The target was a periplasmic protein from Enterobacteriaceae, and the sequence used may be only one domain of it.

Target sequence: MKKLMIAITLATVAAAPAHAINAKYREQLERSGCNEMNAGQGCDIHKTKAQNAAEAKKSQNFSKFAGTYSVFLRNGQRIGNKIIVVKPHEVRYNGHLAERPRVVNGVLLFSVQEAQFSITSTHGNELGTWFNDANDTGGTIGR

Starting nanobody: EVQLVESGGGVVQPGGSLRLSCVASRIDISNLPMAWYRQTPGNQRDWLATIYPDGFTKYADSVKGRFTVSRDNAKNTVYLQMNSLRPEDTALYYCRDKVFDYWGQGTLVTVSS

Co-folded model of the target and the binder:
Amino acid sequence: MKKLMIAITLATVAAAPAHAINAKYREQLERSGCNEMNAGQGCDIHKTKAQNAAEAKKSQNFSKFAGTYSVFLRNGQRIGNKIIVVKPHEVRYNGHLAERPRVVNGVLLFSVQEAQFSITSTHGNELGTWFNDANDTGGTIGR
Amino acid sequence: EVQLVESGGGVVQPGGSLRLSCVASRIDISNLPMAWYRQTPGNQRDWLATIYPDGFTKYADSVKGRFTVSRDNAKNTVYLQMNSLRPEDTALYYCRDKVFDYWGQGTLVTVSS
């Protein structure tokens, strides 16, 4: 889970009692099927439970991205040959399960420790990008 | 040739607001982590904010609550909304692509009475 600081901001009105605000927010969570951990981060409190469940199923189907991928530095140097393996419900990096793989708006996102990966295409020379904020590195994904 | 072009800088009074834009050409920024920095004379560039491909945003403590980073992928543009501006916000403001390490030329913001 990324930073909690970007979690849902409760609207506080100086005149409104805290329990009334919390009750309305809890009703939105219940109707949507979201919880405080995923609201605004993969679950939309303004959608129905069925809509959020359908989105969740779509986000965990990686079939469109199935295959193997290599990792390159900014300068084009290959640093990971066929190191990413995508299967319909699993993403591996160097043989280990990637963290939090998901499809959002047609992009396959996943993490490996502090590195973040985005696969946007299965055709052509540039299939995605990666970056690592911890050491300010990044590059491309290809075959 | 890839370019990032900042605009929207200018002179504003303390407490005022400005919105900076960073328009990218010959690179699609939709799925890139994009960041804003600023620089005062004689100092290194200071990181201010980053917007990530998954929509997550991160801010330096000095601007948290006053500045908001956003993007419009249809216009290939990143924005920095700056509110409650202070004289110490006077600087040259840069946008940066954190994957390919492209930088803009900067847009000057002056906050003065």
């Amino acid at each position: 889970m990324k930073k909690l600081m970007i979690a849902i901001t409760l609207a506080t009105v100086a005149a409104a009692p805290a329990h009334a605000i919390n009750a309305k927010y809890r009703e939105q969570l219940e109707r949507s099927g979201c919880n405080e951990m995923n609201a605004g981060q993969g679950c939309d409190i303004h959608k129905t439970k069925a809509q959020n469940a359908a989105e969740a199923k779509k986000s965990q189907n990686f079939s469109k991205f199935a295959g193997t991928y290599s990792v390159f530095l900014r300068n084009g140097q290959r640093i990971g040959n066929k190191i990413i393996v995508v299967k319909p419900h699993e993403v591996r990096y160097n043989g280990h399960l990637a963290e939090r793989p998901r499809v959002v708006n047609g992009v396959l996102l996943f993490s490996v420790q502090e590195a973040q990966f985005s696969i946007t295409s299965t055709h052509g020379n540039e299939l995605g990008t990666w970056f690592n904020d911890a050491n300010d590195t990044g590059g491309t994904i290809g075959r | 040739e890839v370019q990032l072009v900042e605009s929207g800088g200018g002179v504003v009074q303390p407490g005022g607001s400005l919105r900076l834009s960073c328009v990218a050409s010959r690179i699609d920024i939709s799925n890139l982590p994009m960041a804003w920095y600023r620089q005062t004379p004689g100092n290194q560039r200071d990181w201010l904010a980053t917007i990530y491909p998954d929509g997550f945003t991160k801010y330096a403590d000095s601007v948290k609550g006053r500045f908001t980073v956003s993007r419009d992928n249809a216009k290939n543009t990143v924005y920095l909304q700056m509110n409650s501006l202070r004289p110490e916000d006077t600087a040259l403001y840069y946008c940066r692509d954190k994957v390919f390490d492209y930088w803009g030329q900067g847009t000057l913001v002056t906050v003065s009475s």

Every structure and every verdict on binding below was computed by a structure prediction model, so each is a reasonable guess and none was measured.

## Mutant 1: F56Y, R96W, D101S

Residues were counted sequentially along each chain, not by an antibody numbering scheme. F56Y added a hydroxyl to an aromatic ring in the second binding loop (CDR2). In CDR3, R96W swapped a positive charge for a large aromatic, and D101S removed a negative charge. The model could not place the parent on the target with any confidence, so what Phe56, Arg96 and Asp101 touched was unknown.

Consider the three changes together: relative to the parent, the predicted affinity was lowered. The parent stayed. The mutant had no trustworthy placement either, so no contact explained the result, and the three changes could not be told apart.

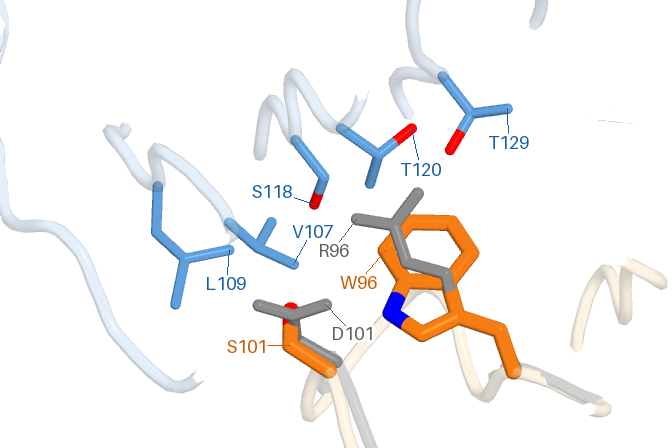
Close-up of R96W and D101S, with the old side chains in gray, the new ones in orange and target residues Val107, Leu109, Ser118, Thr120 and Thr129 in blue; the old binder is laid onto the new pose. In every panel, a dashed line is a polar contact in that particular model; the text counts only contacts that most of the models share.

## Mutant 2: V99A

This single change, in CDR3, trimmed Val99 to the smaller Ala. Both side chains are nonpolar, so the main difference was bulk. The contacts of Val99 in the parent were still unknown.

As long as V99A was included, the binder was predicted to underperform the parent, which was therefore kept. Ala99 had no reliable contacts to report. Lost nonpolar surface was a possible reason, but nothing in the model could confirm it.

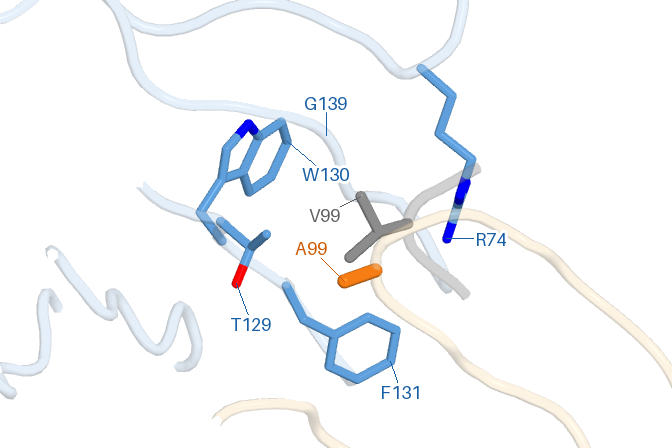
Close-up of V99A with target residues Arg74, Thr129, Trp130, Phe131 and Gly139.

## Mutant 3: F56T, T57S, D101G

Two changes fell in CDR2: F56T replaced an aromatic ring with a small polar side chain, and T57S removed a methyl group. In CDR3, D101G took away a charged side chain altogether and left a more flexible backbone. None of the three old residues had a dependable contact in the parent.

The effect of this trio on predicted binding was detrimental, and the parent was retained. The new residues could not be placed with confidence. Position 101 had now lost its negative charge in two mutants, but each time alongside other changes, so the charge could not be blamed.

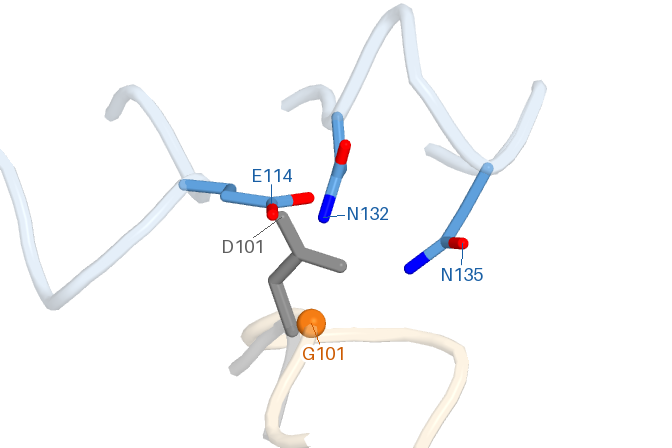
Close-up of D101G with target residues Glu114, Asn132 and Asn135, the old binder laid onto the new pose.

## Mutant 4: Y52L, K58S, K98M

In CDR2, Y52L exchanged an aromatic bearing a hydroxyl for a purely greasy side chain, and K58S removed a positive charge. In CDR3, K98M kept a long side chain but lost its charge. Where Tyr52, Lys58 and Lys98 sat against the target was not known.

With these changes, the binder was expected to bind less tightly than the parent, which stayed in place. Again the mutant yielded no believable contacts. Two positive charges had gone at once, along with an aromatic ring, and the model gave no way to weigh one loss against another.

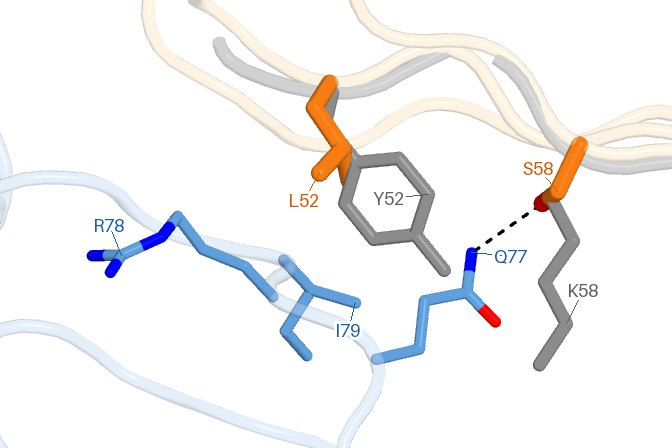
Close-up of Y52L and K58S with target residues Gln77, Arg78 and Ile79, the old binder laid onto the new pose.

## Mutant 5: Y52R, K58W, F100Q

Here Y52R put a positive charge in CDR2 where an aromatic had been, while K58W did the reverse nearby. In CDR3, F100Q replaced a greasy ring with a polar amide. The parent still offered no secure contacts for any of the three.

Consider this set against the parent: the predicted affinity was lowered once more, and the parent was unchanged. Arg52, Trp58 and Gln100 could not be positioned reliably, so the reason stayed open.

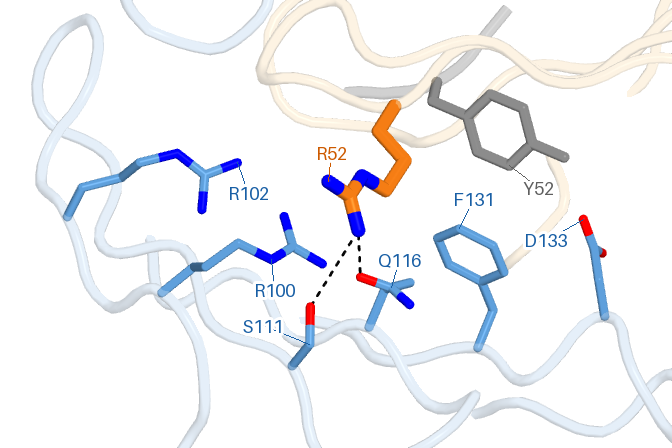
Close-up of Y52R with target residues Arg100, Arg102, Ser111, Gln116, Phe131 and Asp133.

## Mutant 6: P33F

P33F was a single change in CDR1, from a compact, rigid proline to a large aromatic. Pro33 had no known partner on the target.

As long as P33F was included, the binder was predicted to outbind the parent, and by a large margin. It became the new parent. Phe33 was now placed against the target's Leu109, Gln116, Ser118 and Phe131. The likely reason was that its broad, greasy ring could cover a partly hydrophobic patch, with Leu109 and Phe131 as natural partners, where proline offered much less surface.

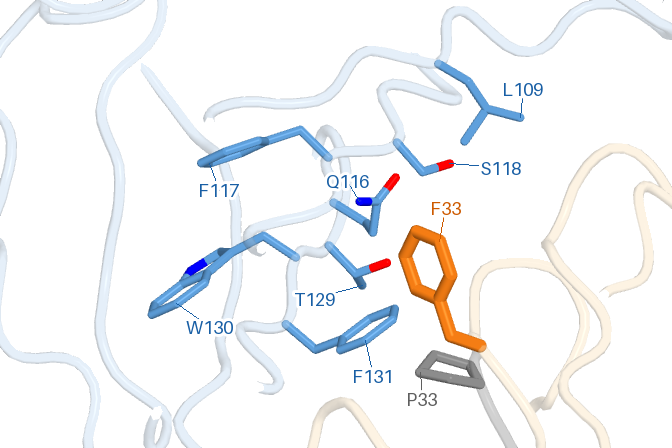
Close-up of P33F with target residues Leu109, Gln116, Phe117, Ser118, Thr129, Trp130 and Phe131.

## Mutant 7: V99H

With Phe33 in place, the contacts of the parent could be read. Val99, in CDR3, made a hydrogen bond from its backbone to the target's Arg74, and its side chain rested against Thr129 and Gly139. V99H put a bulkier, polar ring there.

The effect of V99H on predicted binding was strongly detrimental, so the parent was kept. The confident placement was lost, and His99 had no contacts to trust. A plausible reason was that the larger polar ring did not suit a spot where a small nonpolar side chain had lain against Thr129 and Gly139.

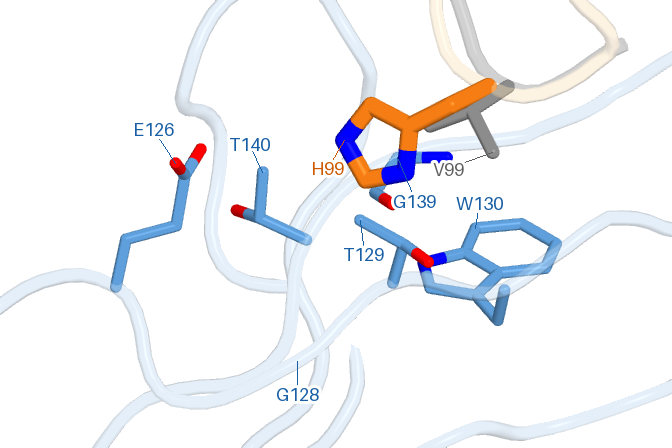
Close-up of V99H with target residues Glu126, Gly128, Thr129, Trp130, Gly139 and Thr140, the mutant laid onto the earlier design's pose.

## Mutant 8: F100W

Phe100, the next residue along CDR3, touched only Thr140 of the target. F100W kept the aromatic character and enlarged the ring system.

With F100W, the binder was expected to bind more tightly than the parent, and it took over that role. Trp100 still lay against Thr140 and now met Arg74 as well, while the binder's Asn31 lost its contact with Thr120. The extra aromatic surface against Arg74 was the likely benefit, since flat rings often sit well beside positively charged groups.

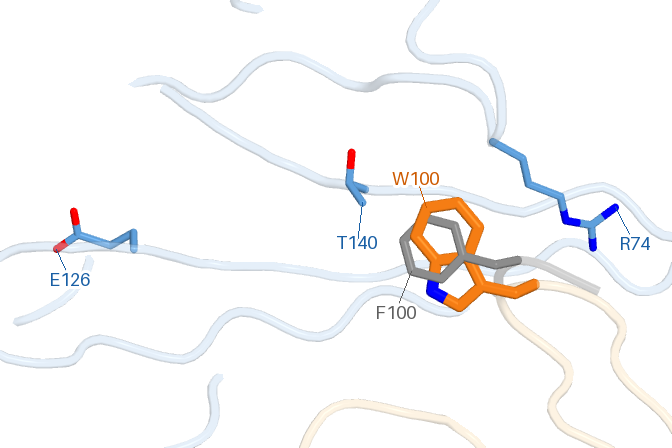
Close-up of F100W with target residues Arg74, Glu126 and Thr140.

## Mutant 9: K98D

In the parent, Lys98 of CDR3 formed a salt bridge with the target's Asp133, lay against Phe131, and hydrogen-bonded to Arg74 through its backbone. K98D reversed its charge and shortened it.

Consider K98D: relative to the parent, the predicted affinity was greatly lowered, and the parent stood. No confident placement survived. The probable reason was charge, as an aspartate here would face the target's Asp133 with repulsion where lysine had offered attraction.

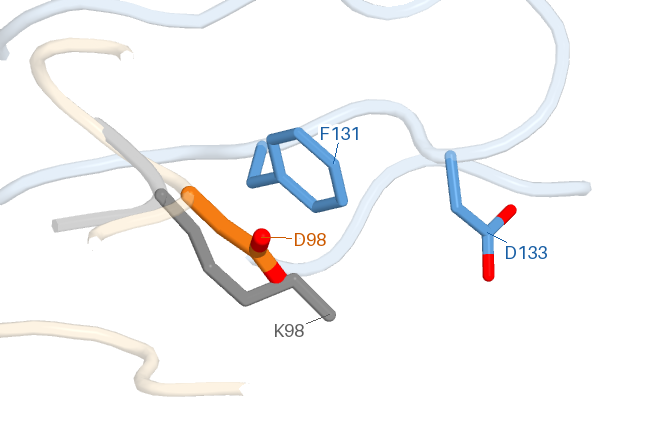
Close-up of K98D with target residues Phe131 and Asp133.

## Mutant 10: V99A

The change from the second mutant was tried again, now on a parent carrying Phe33 and Trp100. Val99 still made its backbone hydrogen bond to Arg74 and lay against Thr129 and Gly139.

As long as V99A was included, the binder was predicted to underperform this parent too, which was kept. Yet the contacts looked no poorer. Ala99 kept the backbone bond to Arg74 and the touch on Thr129, and gained a backbone-to-backbone hydrogen bond with Gly139. Elsewhere, Asn31 met Thr120 and Asp101 formed a salt bridge with Arg74. The contacts therefore did not explain the drop; less nonpolar surface at 99 was only a possibility.

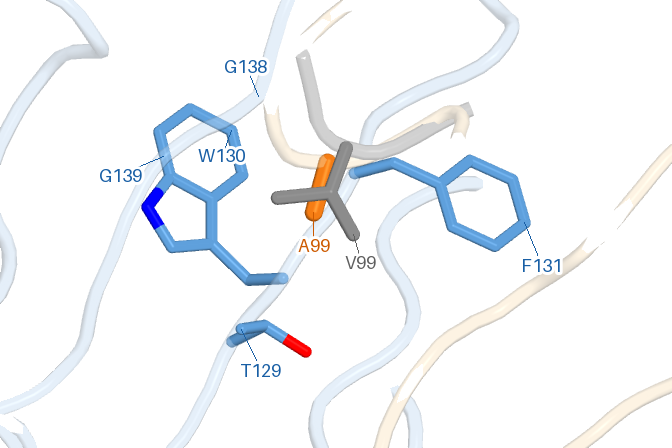
Close-up of V99A with target residues Thr129, Trp130, Phe131, Gly138 and Gly139.

## Mutant 11: N31F

Asn31, in CDR1, lay against the target's Thr129 and hydrogen-bonded to it through its backbone. N31F replaced this modest polar side chain with a large greasy ring.

The effect of N31F on predicted binding was severely detrimental, and the parent remained. Phe31 could not be placed with confidence. The added bulk may not have fitted so close to Thr129, which would also have put the neighboring backbone bond at risk.

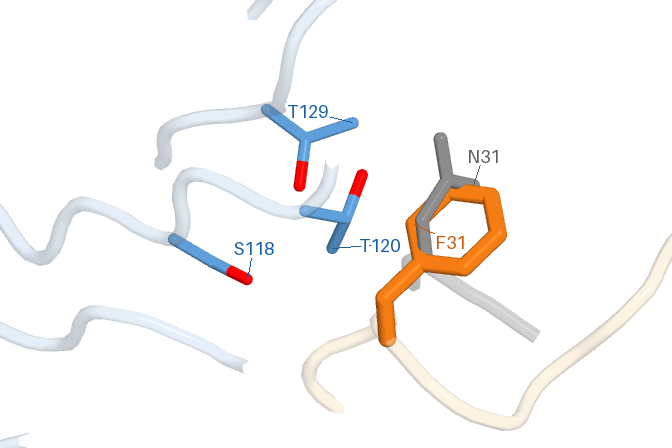
Close-up of N31F with target residues Ser118, Thr120 and Thr129.

## Mutant 12: P53T, V99A, W100L

In the parent, Pro53 of CDR2 lay against Ser118, Val99 held its contacts with Arg74, Thr129 and Gly139, and Trp100 covered Arg74 and Thr140. P53T brought in a hydroxyl, V99A trimmed bulk as before, and W100L gave up the aromatic rings for a smaller greasy side chain.

With the three changes together, the binder was expected to bind more tightly, and it became the parent. Thr53 touched Val107 and Ser118 and hydrogen-bonded to Ser118. Ala99 made the same contacts as in the previous V99A mutant, Leu100 moved to Gly139, and Asp101 again paired with Arg74. Since V99A alone had been predicted to weaken this same parent, the gain probably needed P53T, W100L or both; the new bond to Ser118 was one candidate.

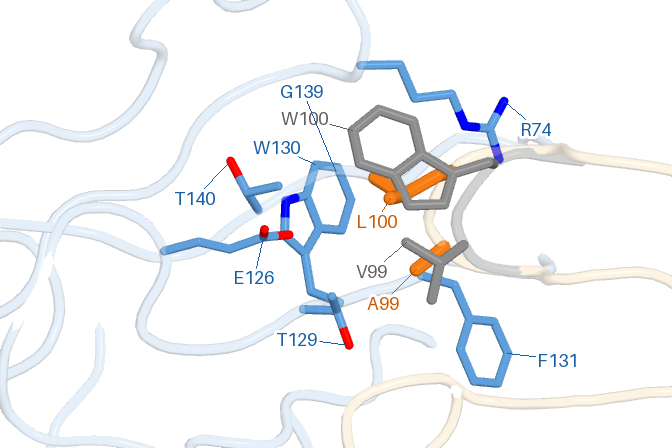
Close-up of V99A and W100L with target residues Arg74, Glu126, Thr129, Trp130, Phe131, Gly139 and Thr140.

## Mutant 13: F33V, D54L, L100S

Phe33 now touched Leu109, Gln116, Phe117, Ser118, Thr129 and Phe131. Asp54, in CDR2, formed a salt bridge with the target's Arg102, lay against Val104 and Leu109, and hydrogen-bonded to Asn105 through its backbone. Leu100 rested on Gly139. F33V cut the ring down to a small branched side chain, D54L removed the charge, and L100S made position 100 small and polar.

Consider this trio: relative to the parent, the predicted affinity was greatly lowered, and the parent was kept. The confident placement vanished. Losing both the ring at 33 and the charge opposite Arg102 was a likely cause, though the changes were not separated.

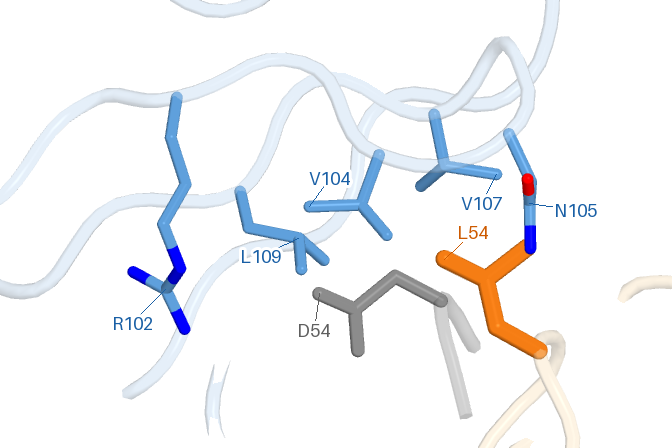
Close-up of D54L with target residues Arg102, Val104, Asn105, Val107 and Leu109.

## Mutant 14: S30R, F33I, T53G

Ser30, in CDR1, made only slight contact with Thr120. Phe33 had its wide set of partners, and Thr53 touched Val107 and Ser118 with a hydrogen bond to the latter. S30R added a long positive side chain, F33I replaced the ring with a smaller greasy group, and T53G removed the side chain at 53.

As long as these changes were included, the binder was predicted to fall far short of the parent, which stayed. Arg30 did gain a hydrogen bond to the backbone of Asn105, plus contact with Asn105 and Val107. But Ile33 kept only Gln116 and Phe131, and Gly53 merely grazed Leu109. The whole binder shifted, losing the backbone bonds from Asn31 to Thr129 and from Asp54 to Asn105, and the salt bridge from Asp101 to Arg74. The reduced cover at 33 and 53 probably outweighed what Arg30 gained.

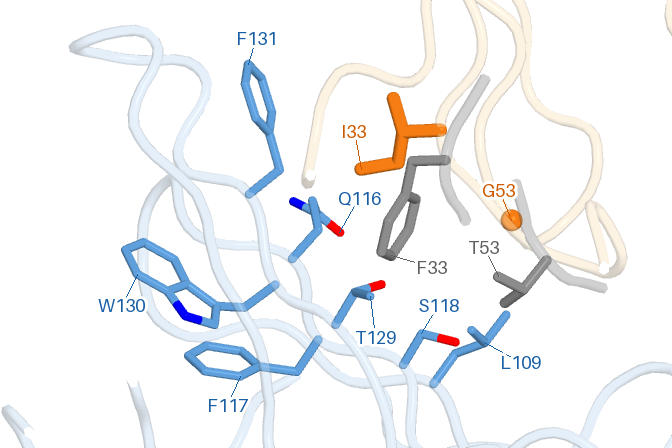
Close-up of F33I and T53G with target residues Leu109, Gln116, Phe117, Ser118, Thr129, Trp130 and Phe131.

## Mutant 15: D54E

Asp54 still paired with Arg102, touched Val104 and Leu109, and held Asn105 through its backbone. D54E kept the negative charge and lengthened the side chain slightly.

The effect of D54E on predicted binding was strongly detrimental, and the parent was retained. Glu54 preserved the salt bridge and both greasy contacts, but the backbone bond to Asn105 was gone, Phe33 no longer touched Thr129, and Thr53 had left Ser118. The extra length probably disturbed how the loop sat, so charge alone was not enough.

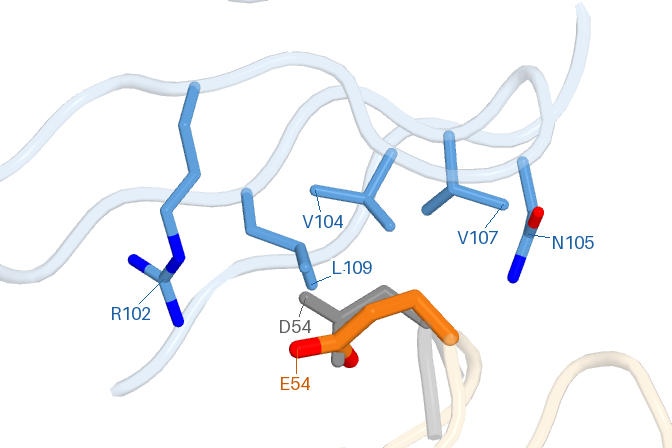
Close-up of D54E with target residues Arg102, Val104, Asn105, Val107 and Leu109.

## The final design and what this target wants

The best design was the twelfth mutant, which differed from the start by P33F, P53T, V99A and F100L. It was predicted to bind far better than the start, with a confidently modelled interface.

Final nanobody: EVQLVESGGGVVQPGGSLRLSCVASRIDISNLFMAWYRQTPGNQRDWLATIYTDGFTKYADSVKGRFTVSRDNAKNTVYLQMNSLRPEDTALYYCRDKALDYWGQGTLVTVSS

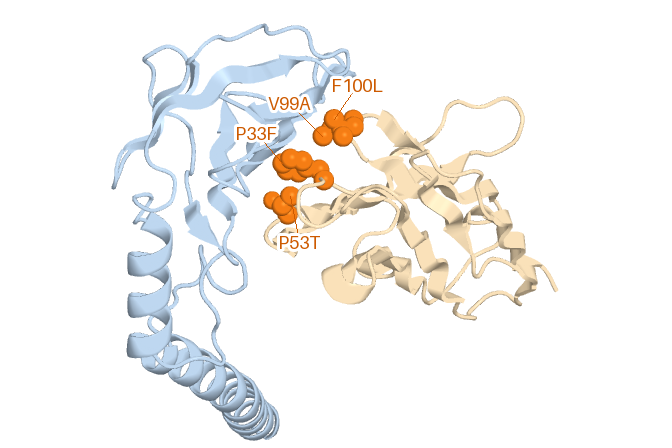
The whole final complex, with the target in pale blue, the binder in pale orange and the side chains that differ from the start as orange spheres.

The predictions favored a large aromatic at 33, set over Leu109, Gln116 and Phe131. Phe there gave a large gain on its own, while Val and Ile appeared only in mutants that fell far behind, always with other changes. Position 54 favored Asp exactly: it met Arg102, and even Glu was costly. Position 98 favored a positive side chain facing Asp133, and a negative one was to be avoided. Position 31 favored the modest Asn beside Thr129 over a bulky ring.

Other positions were less certain. At 53, a small side chain able to hydrogen-bond to Ser118 looked useful, but Thr was never tested alone. At 99, His was strongly disfavored; Ala was worse than Val whenever tested alone, yet was part of the best design, where a return to Val was not tried. At 100, Trp beat Phe, and Leu succeeded only in company; polar replacements appeared only in losing combinations.

Three residues of the start also seemed worth keeping: Tyr52 against Leu109 and Gln116, Asp101 paired with Arg74, and Arg96 paired with Asp136, though Arg96 also sat near the like-charged Arg74. Their replacements all came in weaker combinations, so their individual worth stayed unproven. Overall, the predictions favored a greasy aromatic center ringed by charges opposite to the target's own, on loops whose backbones could still reach Arg74, Asn105, Thr129 and Gly139.